Nanobody variants against an ATP synthase delta/epsilon subunit domain

The site posed a problem of mixed chemistry. Its beta strands and adjoining loops placed aromatic and aliphatic side chains beside glutamates and exposed backbone groups, so a binder had to cover greasy surface without stranding polar atoms away from water. The target was a bacterial protein containing the N-terminal domain of the ATP synthase F1 delta/epsilon subunit, and the binder was a 119-residue nanobody. All structures here were modelled, and every effect on binding is a prediction drawn from them, not a measurement.

Target sequence: MAVAGKLSLEVITPQGVAVREEVDSVVAPGVEGYLEVLPGHTTFLSALQVGQLSYVKDGQERFFRVGEGVLEVLEDRVLVLVESADPIENSGL

Starting nanobody: EVQLVESGGGLVQPGGSLRLSCAASGFTSTFLAMSWVRQAPGKGLEWVATIFRNPSYTDYVDSVKGRFTISRDNAKKSLYLQMNSLRAEDTAVYYCAKLSAGGGGFAYRGQGTLVTVSS

Here is the predicted structure of the unmutated complex.
Amino acid sequence: MAVAGKLSLEVITPQGVAVREEVDSVVAPGVEGYLEVLPGHTTFLSALQVGQLSYVKDGQERFFRVGEGVLEVLEDRVLVLVESADPIENSGL
Amino acid sequence: EVQLVESGGGLVQPGGSLRLSCAASGFTSTFLAMSWVRQAPGKGLEWVATIFRNPSYTDYVDSVKGRFTISRDNAKKSLYLQMNSLRAEDTAVYYCAKLSAGGGGFAYRGQGTLVTVSS
């Protein structure tokens, strides 16, 4: 069960779980454009294209390069099933 | 209430440049990723570019990479699209947009600004 005002994010690849975090928001590369998931959203399913997935946790934004896959939102749980998920180095100081 | 107002469109020759602006109001800090989308005459909406909360992270549809640059100014609550090396196929109404997973598409967009690329 997700914490109120938070999303429960899981990013899963054939190699295992790349991300399992409680987050404020998720941005993902939907096939028709980038989409943002916030707490309190309705049930949603989208195909994902190759691109950048990000999430915000405790004011910090993290980025992953992801392969093709799917994203499912259900009751503030975000499940991302992708071919690959690799951290992108943040250039902030 | 969220409001988005696009400007900067016009008539330009192929190879020319335009800079589009979007004034945003009513957003809370939770709506941090912003996009440009466009609609050519008689066509559906096409995603063009997105800028993330961290403005160093951007992405573009392949057809505009290297020619268009998305940027933002958080103090002015503004979003920009610098369009260089314009082509006839870039002719469209351009909208700034905030995308939402719950809507299956674009949740908020302005009235649009027309860009016409013609000899």

Numbering is sequential along each chain and follows no antibody scheme. In the starting model, the binder's Trp47, Thr50, Phe52 and Asp59 gathered around target Tyr34, while its Phe52, Asn54 and Tyr57 met target Phe63. CDR3 lay by target Glu36, which formed a salt bridge with binder Lys98. Each mutant was made from the running best, initially this design.

1. Applied to the running best, T30S was predicted to be binding-neutral. Neither threonine nor serine at this CDR1 position made lasting contact with the target, so the lost methyl group probably had little to do at the interface. The starting design remained the running best.

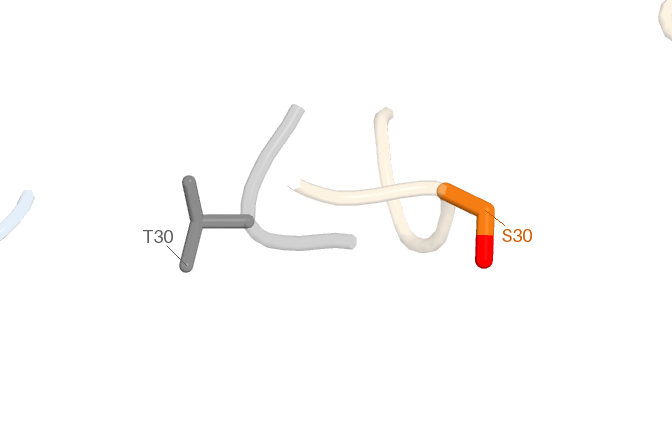
T30S, with the old binder laid onto the new pose, the old side chain gray and the new one orange; target residues, blue in other close-ups, are too distant to be drawn. In every panel, a dashed line is a polar contact in that particular model; the text counts only contacts that most of the models share.

2. L32T with R53K, compared with the running best, was predicted to preserve affinity. In CDR1, Leu32 had only grazed target Glu36, whereas threonine hydrogen-bonded to it. In CDR2, Arg53 had brushed target Val56, Gly59 and Glu61, and lysine brushed only Glu61. Binder Tyr57 also gained a hydrogen bond to target Asn90. The new bonds may have done little more than replace bonds to water, and neither change was kept.

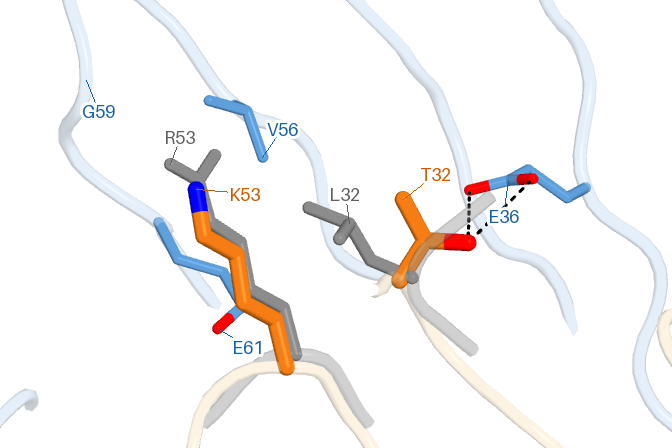
L32T and R53K with target Glu36, Val56, Gly59 and Glu61.

3. When introduced into this binder, T50L impaired predicted binding. Thr50 in CDR2 had rested against target Tyr34, and the leucine mutant could not be placed reliably on the target, leaving no new contacts to interpret. A longer side chain may not fit among the binder residues crowded around that tyrosine. Threonine stayed.

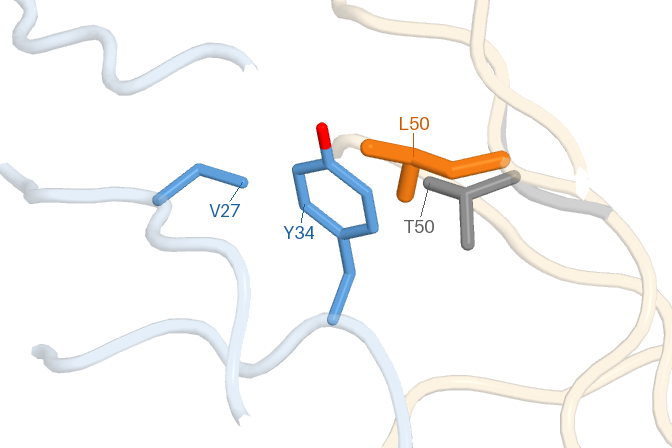
T50L with target Val27 and Tyr34.

4. Applied to the running best, A101I strongly favored binding in the models. Ala101 in CDR3 had touched target Val37 and Phe44 and formed a backbone-to-backbone hydrogen bond with Glu36. Isoleucine kept these contacts, reached target Thr42 and extended the backbone pairing to Leu38, while binder Gly103 gained a backbone bond with target Pro39. The larger, beta-branched side chain probably filled hydrophobic space and encouraged the extended shape needed to pair with a strand. This mutant became the running best.

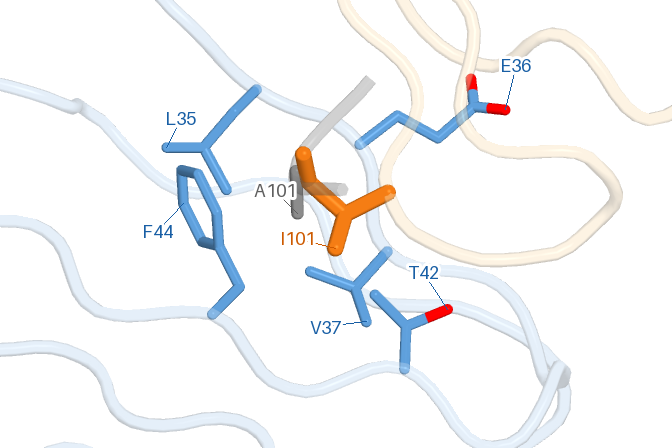
A101I with target Leu35, Glu36, Val37, Thr42 and Phe44.

5. Y57L, compared with the running best, was predicted to reduce affinity sharply. Tyr57 in CDR2 had lain against target Phe63, Ile88 and Asn90 and hydrogen-bonded to the backbone of Glu89 and Asn90. With leucine, no dependable bound arrangement emerged. Leucine is hydrophobic but has neither a flat ring nor a hydroxyl, and either loss could have mattered. The change was dropped.

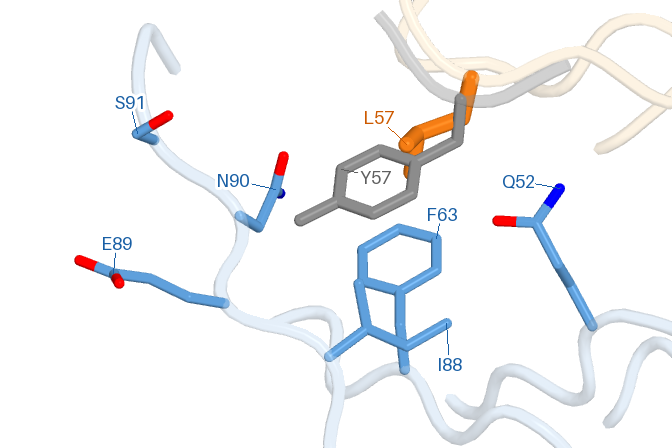
Y57L with target Gln52, Phe63 and Ile88 through Ser91.

6. When introduced together, S100R and G102N impaired predicted binding. In CDR3, the hydrogen bond from Ser100 to target Glu36 became an arginine salt bridge, with added packing against target Leu38. Gly102 had skimmed target Leu38, Pro39, Gly40 and Thr42, and asparagine settled against Leu38. Binder Gly103 traded its backbone bond with target Pro39 for one to Thr42. These apparently reasonable contacts did not explain the decline, and neither change could be blamed alone. Both were discarded.

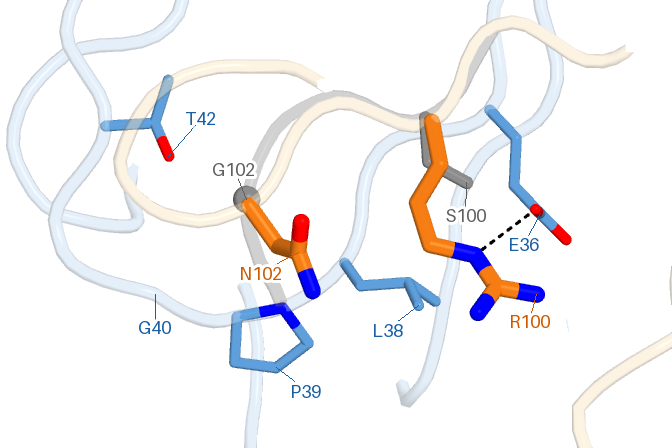
S100R and G102N with target Glu36, Leu38, Pro39, Gly40 and Thr42.

7. Applied to the running best, F52R strongly disfavored modelled binding. Phe52 in CDR2 had sat among target Val27, Tyr34, Gln52, Ser54 and Phe63. Arginine still met the hydrophobic members of that group and hydrogen-bonded to Ser54 and the Gln52 backbone. However, binder Ala33 lost contact with target Val27, and binder Asn54 lost its backbone bond to target Glu61. The polar gains apparently could not pay for replacing a ring with a charge in this patch, and phenylalanine stayed.

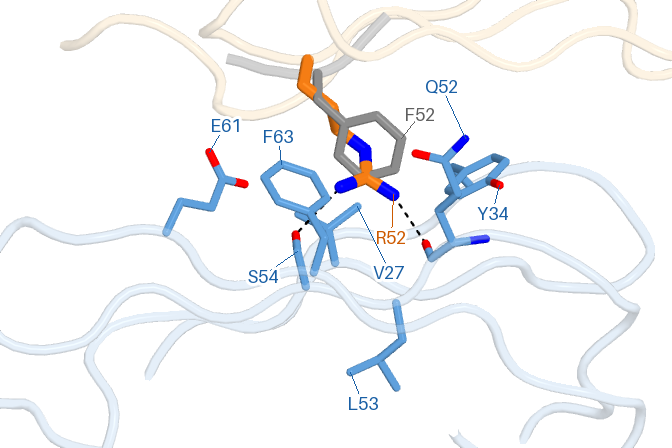
F52R with target residues including Val27, Tyr34, Gln52, Ser54 and Phe63.

8. S100V, compared with the running best, was predicted to enhance affinity. This CDR3 position gave up its hydrogen bond to target Glu36 and packed against target Leu38, while binder Arg53 came to rest on target Glu61. Arginine at position 100 had also reached Leu38 in mutant 6, so the benefit may have come from making that contact with a compact side chain suited to an extended backbone. S100V joined A101I in the running best.

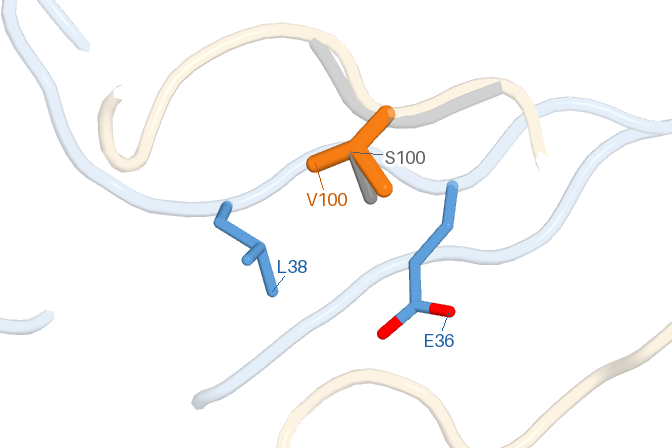
S100V with target Glu36 and Leu38.

9. When introduced into this binder, Y57D severely impaired predicted binding. Tyr57 had been packing against target Phe63 and hydrogen-bonding to Asn90, and aspartate kept only the Phe63 contact. Binder Phe52 also lost target Ser54, and binder Asn54 lost its backbone bond to target Glu61. A short carboxylate was probably a poor partner for an aromatic surface with glutamates nearby. The running best was unchanged.

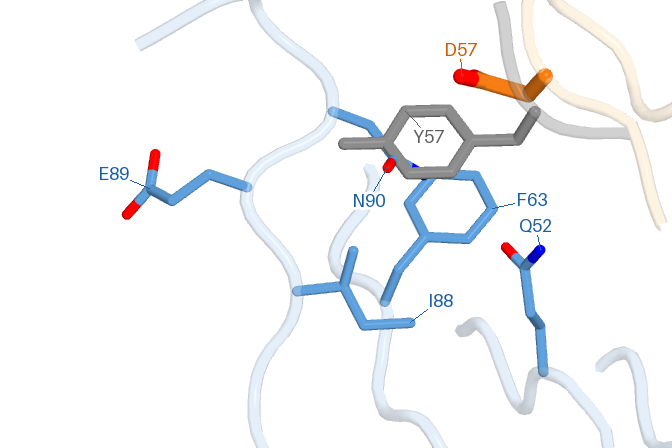
Y57D with target Gln52, Phe63, Ile88, Glu89 and Asn90.

10. Applied to the running best, F52G was computed to disfavor binding heavily. It removed the ring that spanned target Val27, Tyr34, Gln52, Ser54 and Phe63, and the models gave no trustworthy placement for the mutant. Glycine probably left a gap in the interface and may also have loosened CDR2. It was not carried forward.

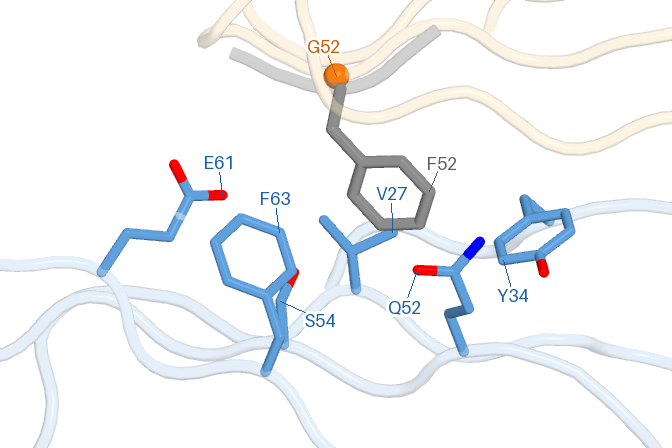
F52G with target Val27, Tyr34, Gln52, Ser54, Glu61 and Phe63.

11. Y57P, compared with the running best, was predicted to reduce affinity greatly. Proline retained contact with target Phe63 but not tyrosine's hydrogen bond to Asn90, and binder Arg53 and Asn54 lost their holds on target Glu61. Binder Leu32 gained packing against target Val27 and Val56 and a backbone bond to Glu36. This redistribution suggested that proline, with its constrained backbone, had shifted how the binder sat. Tyrosine was retained.

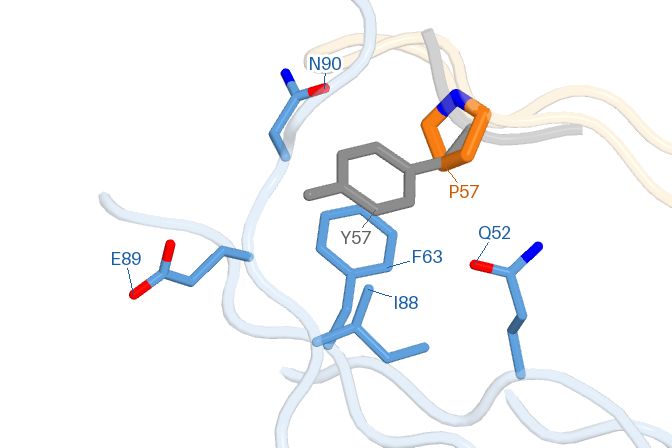
Y57P with target Gln52, Phe63, Ile88, Glu89 and Asn90.

12. When introduced into the binder now carrying Val100 and Ile101, T30S had no appreciable effect on predicted binding. Position 30 again made no persistent target contact with either side chain. Binder Tyr57 picked up a contact with target Ile88, without evident benefit, and the change was not kept.

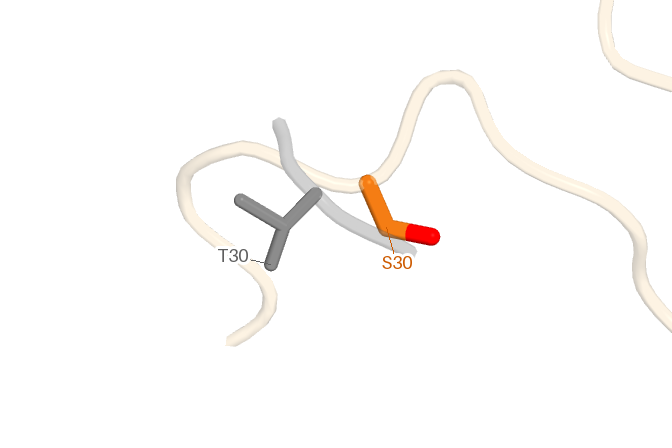
T30S, with the old binder laid onto the new pose and no target residue near enough to draw.

13. Applied to the running best, A33F disfavored binding in the models. Ala33 in CDR1 had touched only target Val27, whereas phenylalanine also reached Tyr34, Leu35 and Glu36. Binder Tyr57 gained contact with target Ile88 as well. Added contact need not mean better fit, and the ring may have crowded the target strand that CDR3 paired with. Alanine stayed.

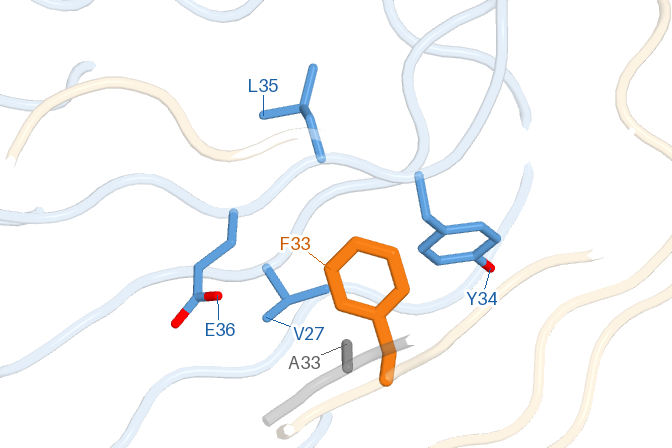
A33F with target Val27, Tyr34, Leu35 and Glu36.

14. Y57K with T58E, compared with the running best, was predicted to reduce affinity. Lysine kept the contact with target Phe63 and hydrogen-bonded to the Glu89 backbone in place of Asn90. Next door in CDR2, glutamate preserved threonine's backbone bond to target Gln52, and binder Arg53 gained a salt bridge with target Glu61. Lysine's long chain and polar tip may have partly imitated tyrosine, although the paired changes could not be separated. Neither was adopted.

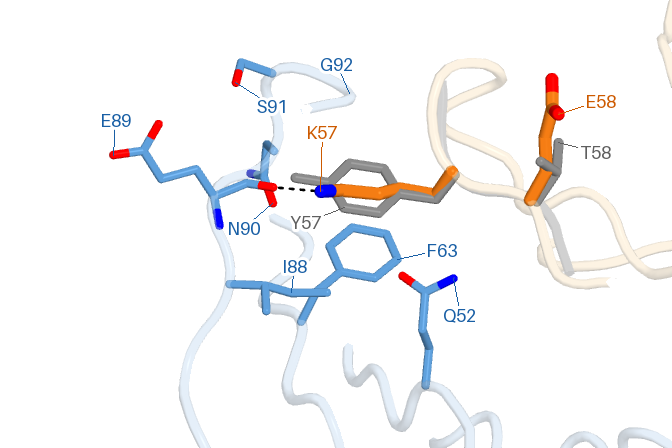
Y57K and T58E with target Gln52, Phe63 and Ile88 through Gly92.

15. When introduced into the binder that now had Val100, Y57L again severely impaired predicted binding. This time leucine could be seen against target Phe63, without tyrosine's hydrogen bond to Asn90. Binder Asn54 lost its backbone bond to target Glu61, while binder Arg53 gained a salt bridge there. Merely touching Phe63 seemed insufficient, and tyrosine's shape may have helped to seat the rest of CDR2. The running best stood.

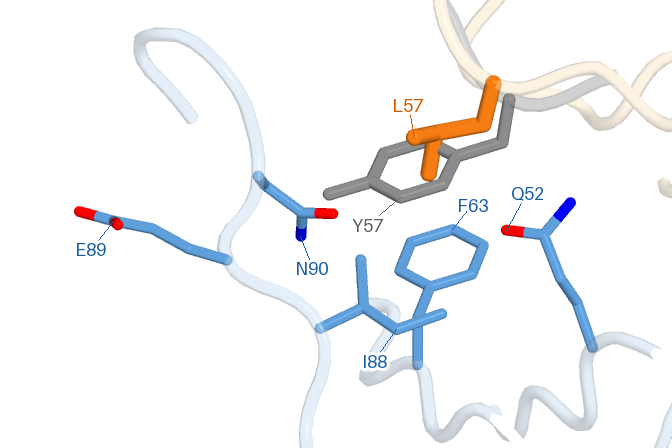
Y57L with target Gln52, Phe63, Ile88, Glu89 and Asn90.

16. Applied to the running best, G102S was computed to be binding-neutral. Where glycine in CDR3 had made only glancing contacts, serine lay against target Leu38 and hydrogen-bonded to the Pro39 backbone. Binder Gly103 exchanged its bond with target Pro39 for bonds to Gly40 and Thr42, and binder Tyr57 gained one to the backbone of target Asn90. The rearranged network was apparently worth about as much as the old one, so glycine remained.

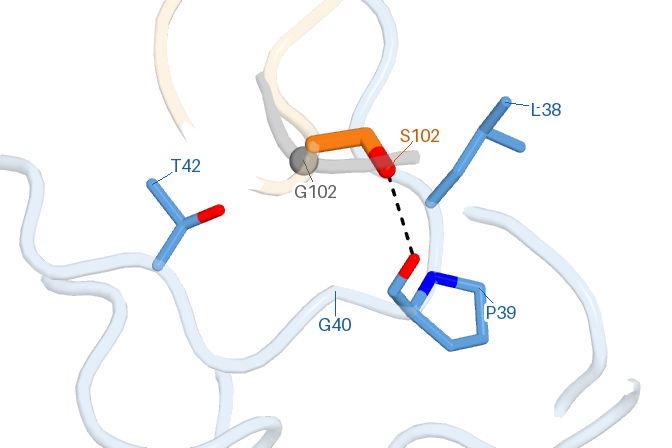
G102S with target Leu38, Pro39, Gly40 and Thr42.

17. L32H with F106K, compared with the running best, was predicted to enhance affinity. Leu32 in CDR1 had scarcely reached target Glu36, whereas histidine both hydrogen-bonded to it and packed against it. Position 106 in CDR3 had no lasting target contact before or after. Histidine's packing, which threonine lacked in mutant 2, offered one explanation, but lysine could have acted through loop shape or attraction to an acidic target. No mutant isolated either change, and both entered the running best.

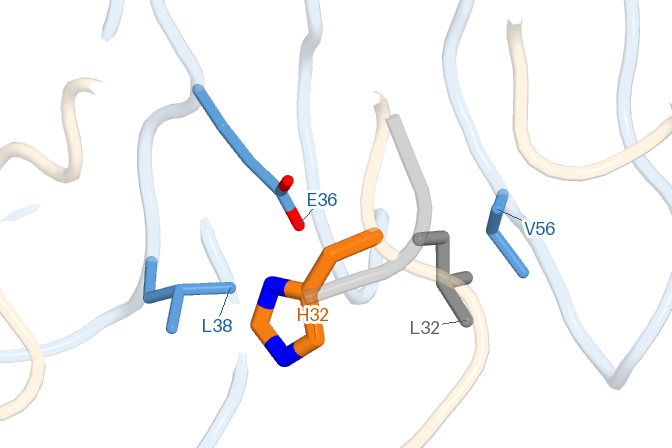
L32H with target Glu36, Leu38 and Val56.

18. When introduced into this binder, F52V greatly impaired predicted binding. Phenylalanine's broad packing, including that against target Val27 and Tyr34, gave way to faint contact with Ser54, Glu61 and Phe63. Binder Asn54 lost both its backbone bond to target Glu61 and its contact with Phe63. Taken with the arginine and glycine mutants, this suggested that the position needed size and a flat face as well as hydrophobicity. Phenylalanine was kept.

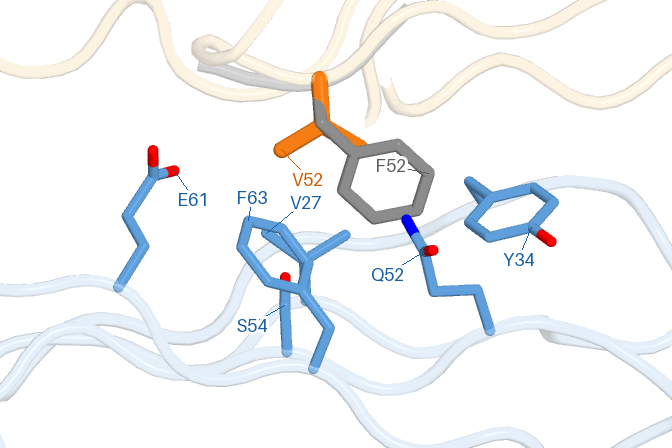
F52V with target Val27, Tyr34, Gln52, Ser54, Glu61 and Phe63.

19. Applied to the running best, L99N was predicted to be binding-neutral. Both leucine and asparagine at this CDR3 position rested against target Leu35 and paired backbone to backbone with Glu36. The position probably contributed mainly through its main chain, which would explain its tolerance of a polar replacement. Leucine remained.

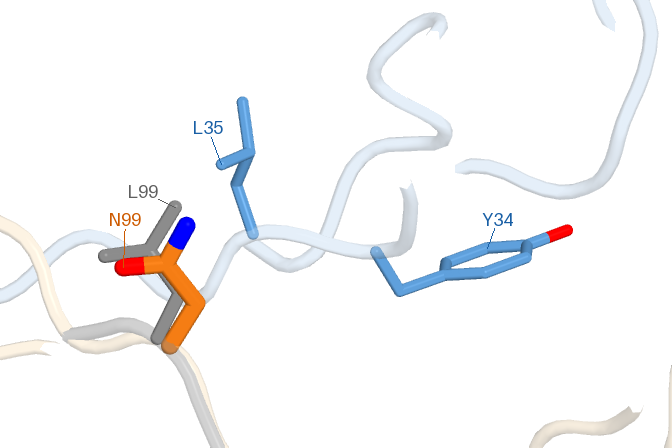
L99N with target Tyr34 and Leu35.

The best design overall was mutant 17, which carried L32H, S100V, A101I and F106K. It was predicted to bind far better than the start, and its interface was modelled with confidence.

Final nanobody: EVQLVESGGGLVQPGGSLRLSCAASGFTSTFHAMSWVRQAPGKGLEWVATIFRNPSYTDYVDSVKGRFTISRDNAKKSLYLQMNSLRAEDTAVYYCAKLVIGGGGKAYRGQGTLVTVSS

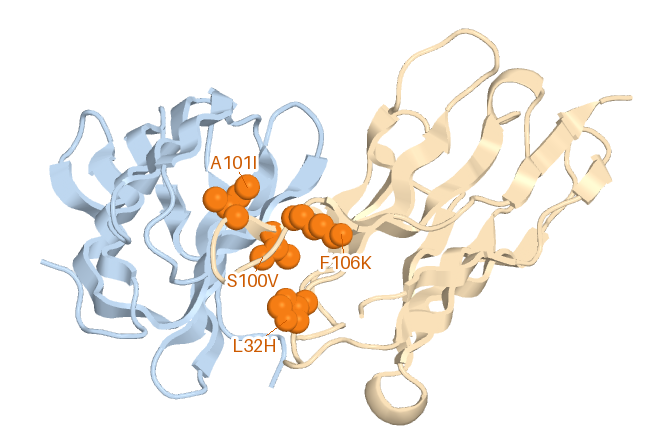
The whole final complex, with the target pale blue, the binder pale orange and the side chains that differ from the start as orange spheres.

The predictions favored an aromatic CDR2, with binder Phe52 spanning target Val27, Tyr34 and Phe63, and binder Tyr57 lying between target Phe63 and the loop around Ile88. In CDR3 they favored beta-branched hydrophobic residues alongside backbone pairing with target Glu36 and Leu38. Binder Ile101, against target Val37 and Phe44, gave the largest gain, and binder Val100, against target Leu38, added to it. The side chain of target Glu36 was met by binder Lys98 and His32, although Lys98 was never varied and histidine was favored only in company with Lys106.

The predictions argued against every replacement tried for binder Phe52 or Tyr57, against enlarging Ala33 to phenylalanine or Thr50 to leucine, and against combining Arg100 with Asn102. They tolerated serine at binder positions 30 and 102 and asparagine at 99. Extra hydrogen bonds and salt bridges were no dependable guide to improvement. The favored binder kept its CDR2 rings, left the nearby positions 33 and 50 small, and fitted nonpolar CDR3 side chains closely along the target strand.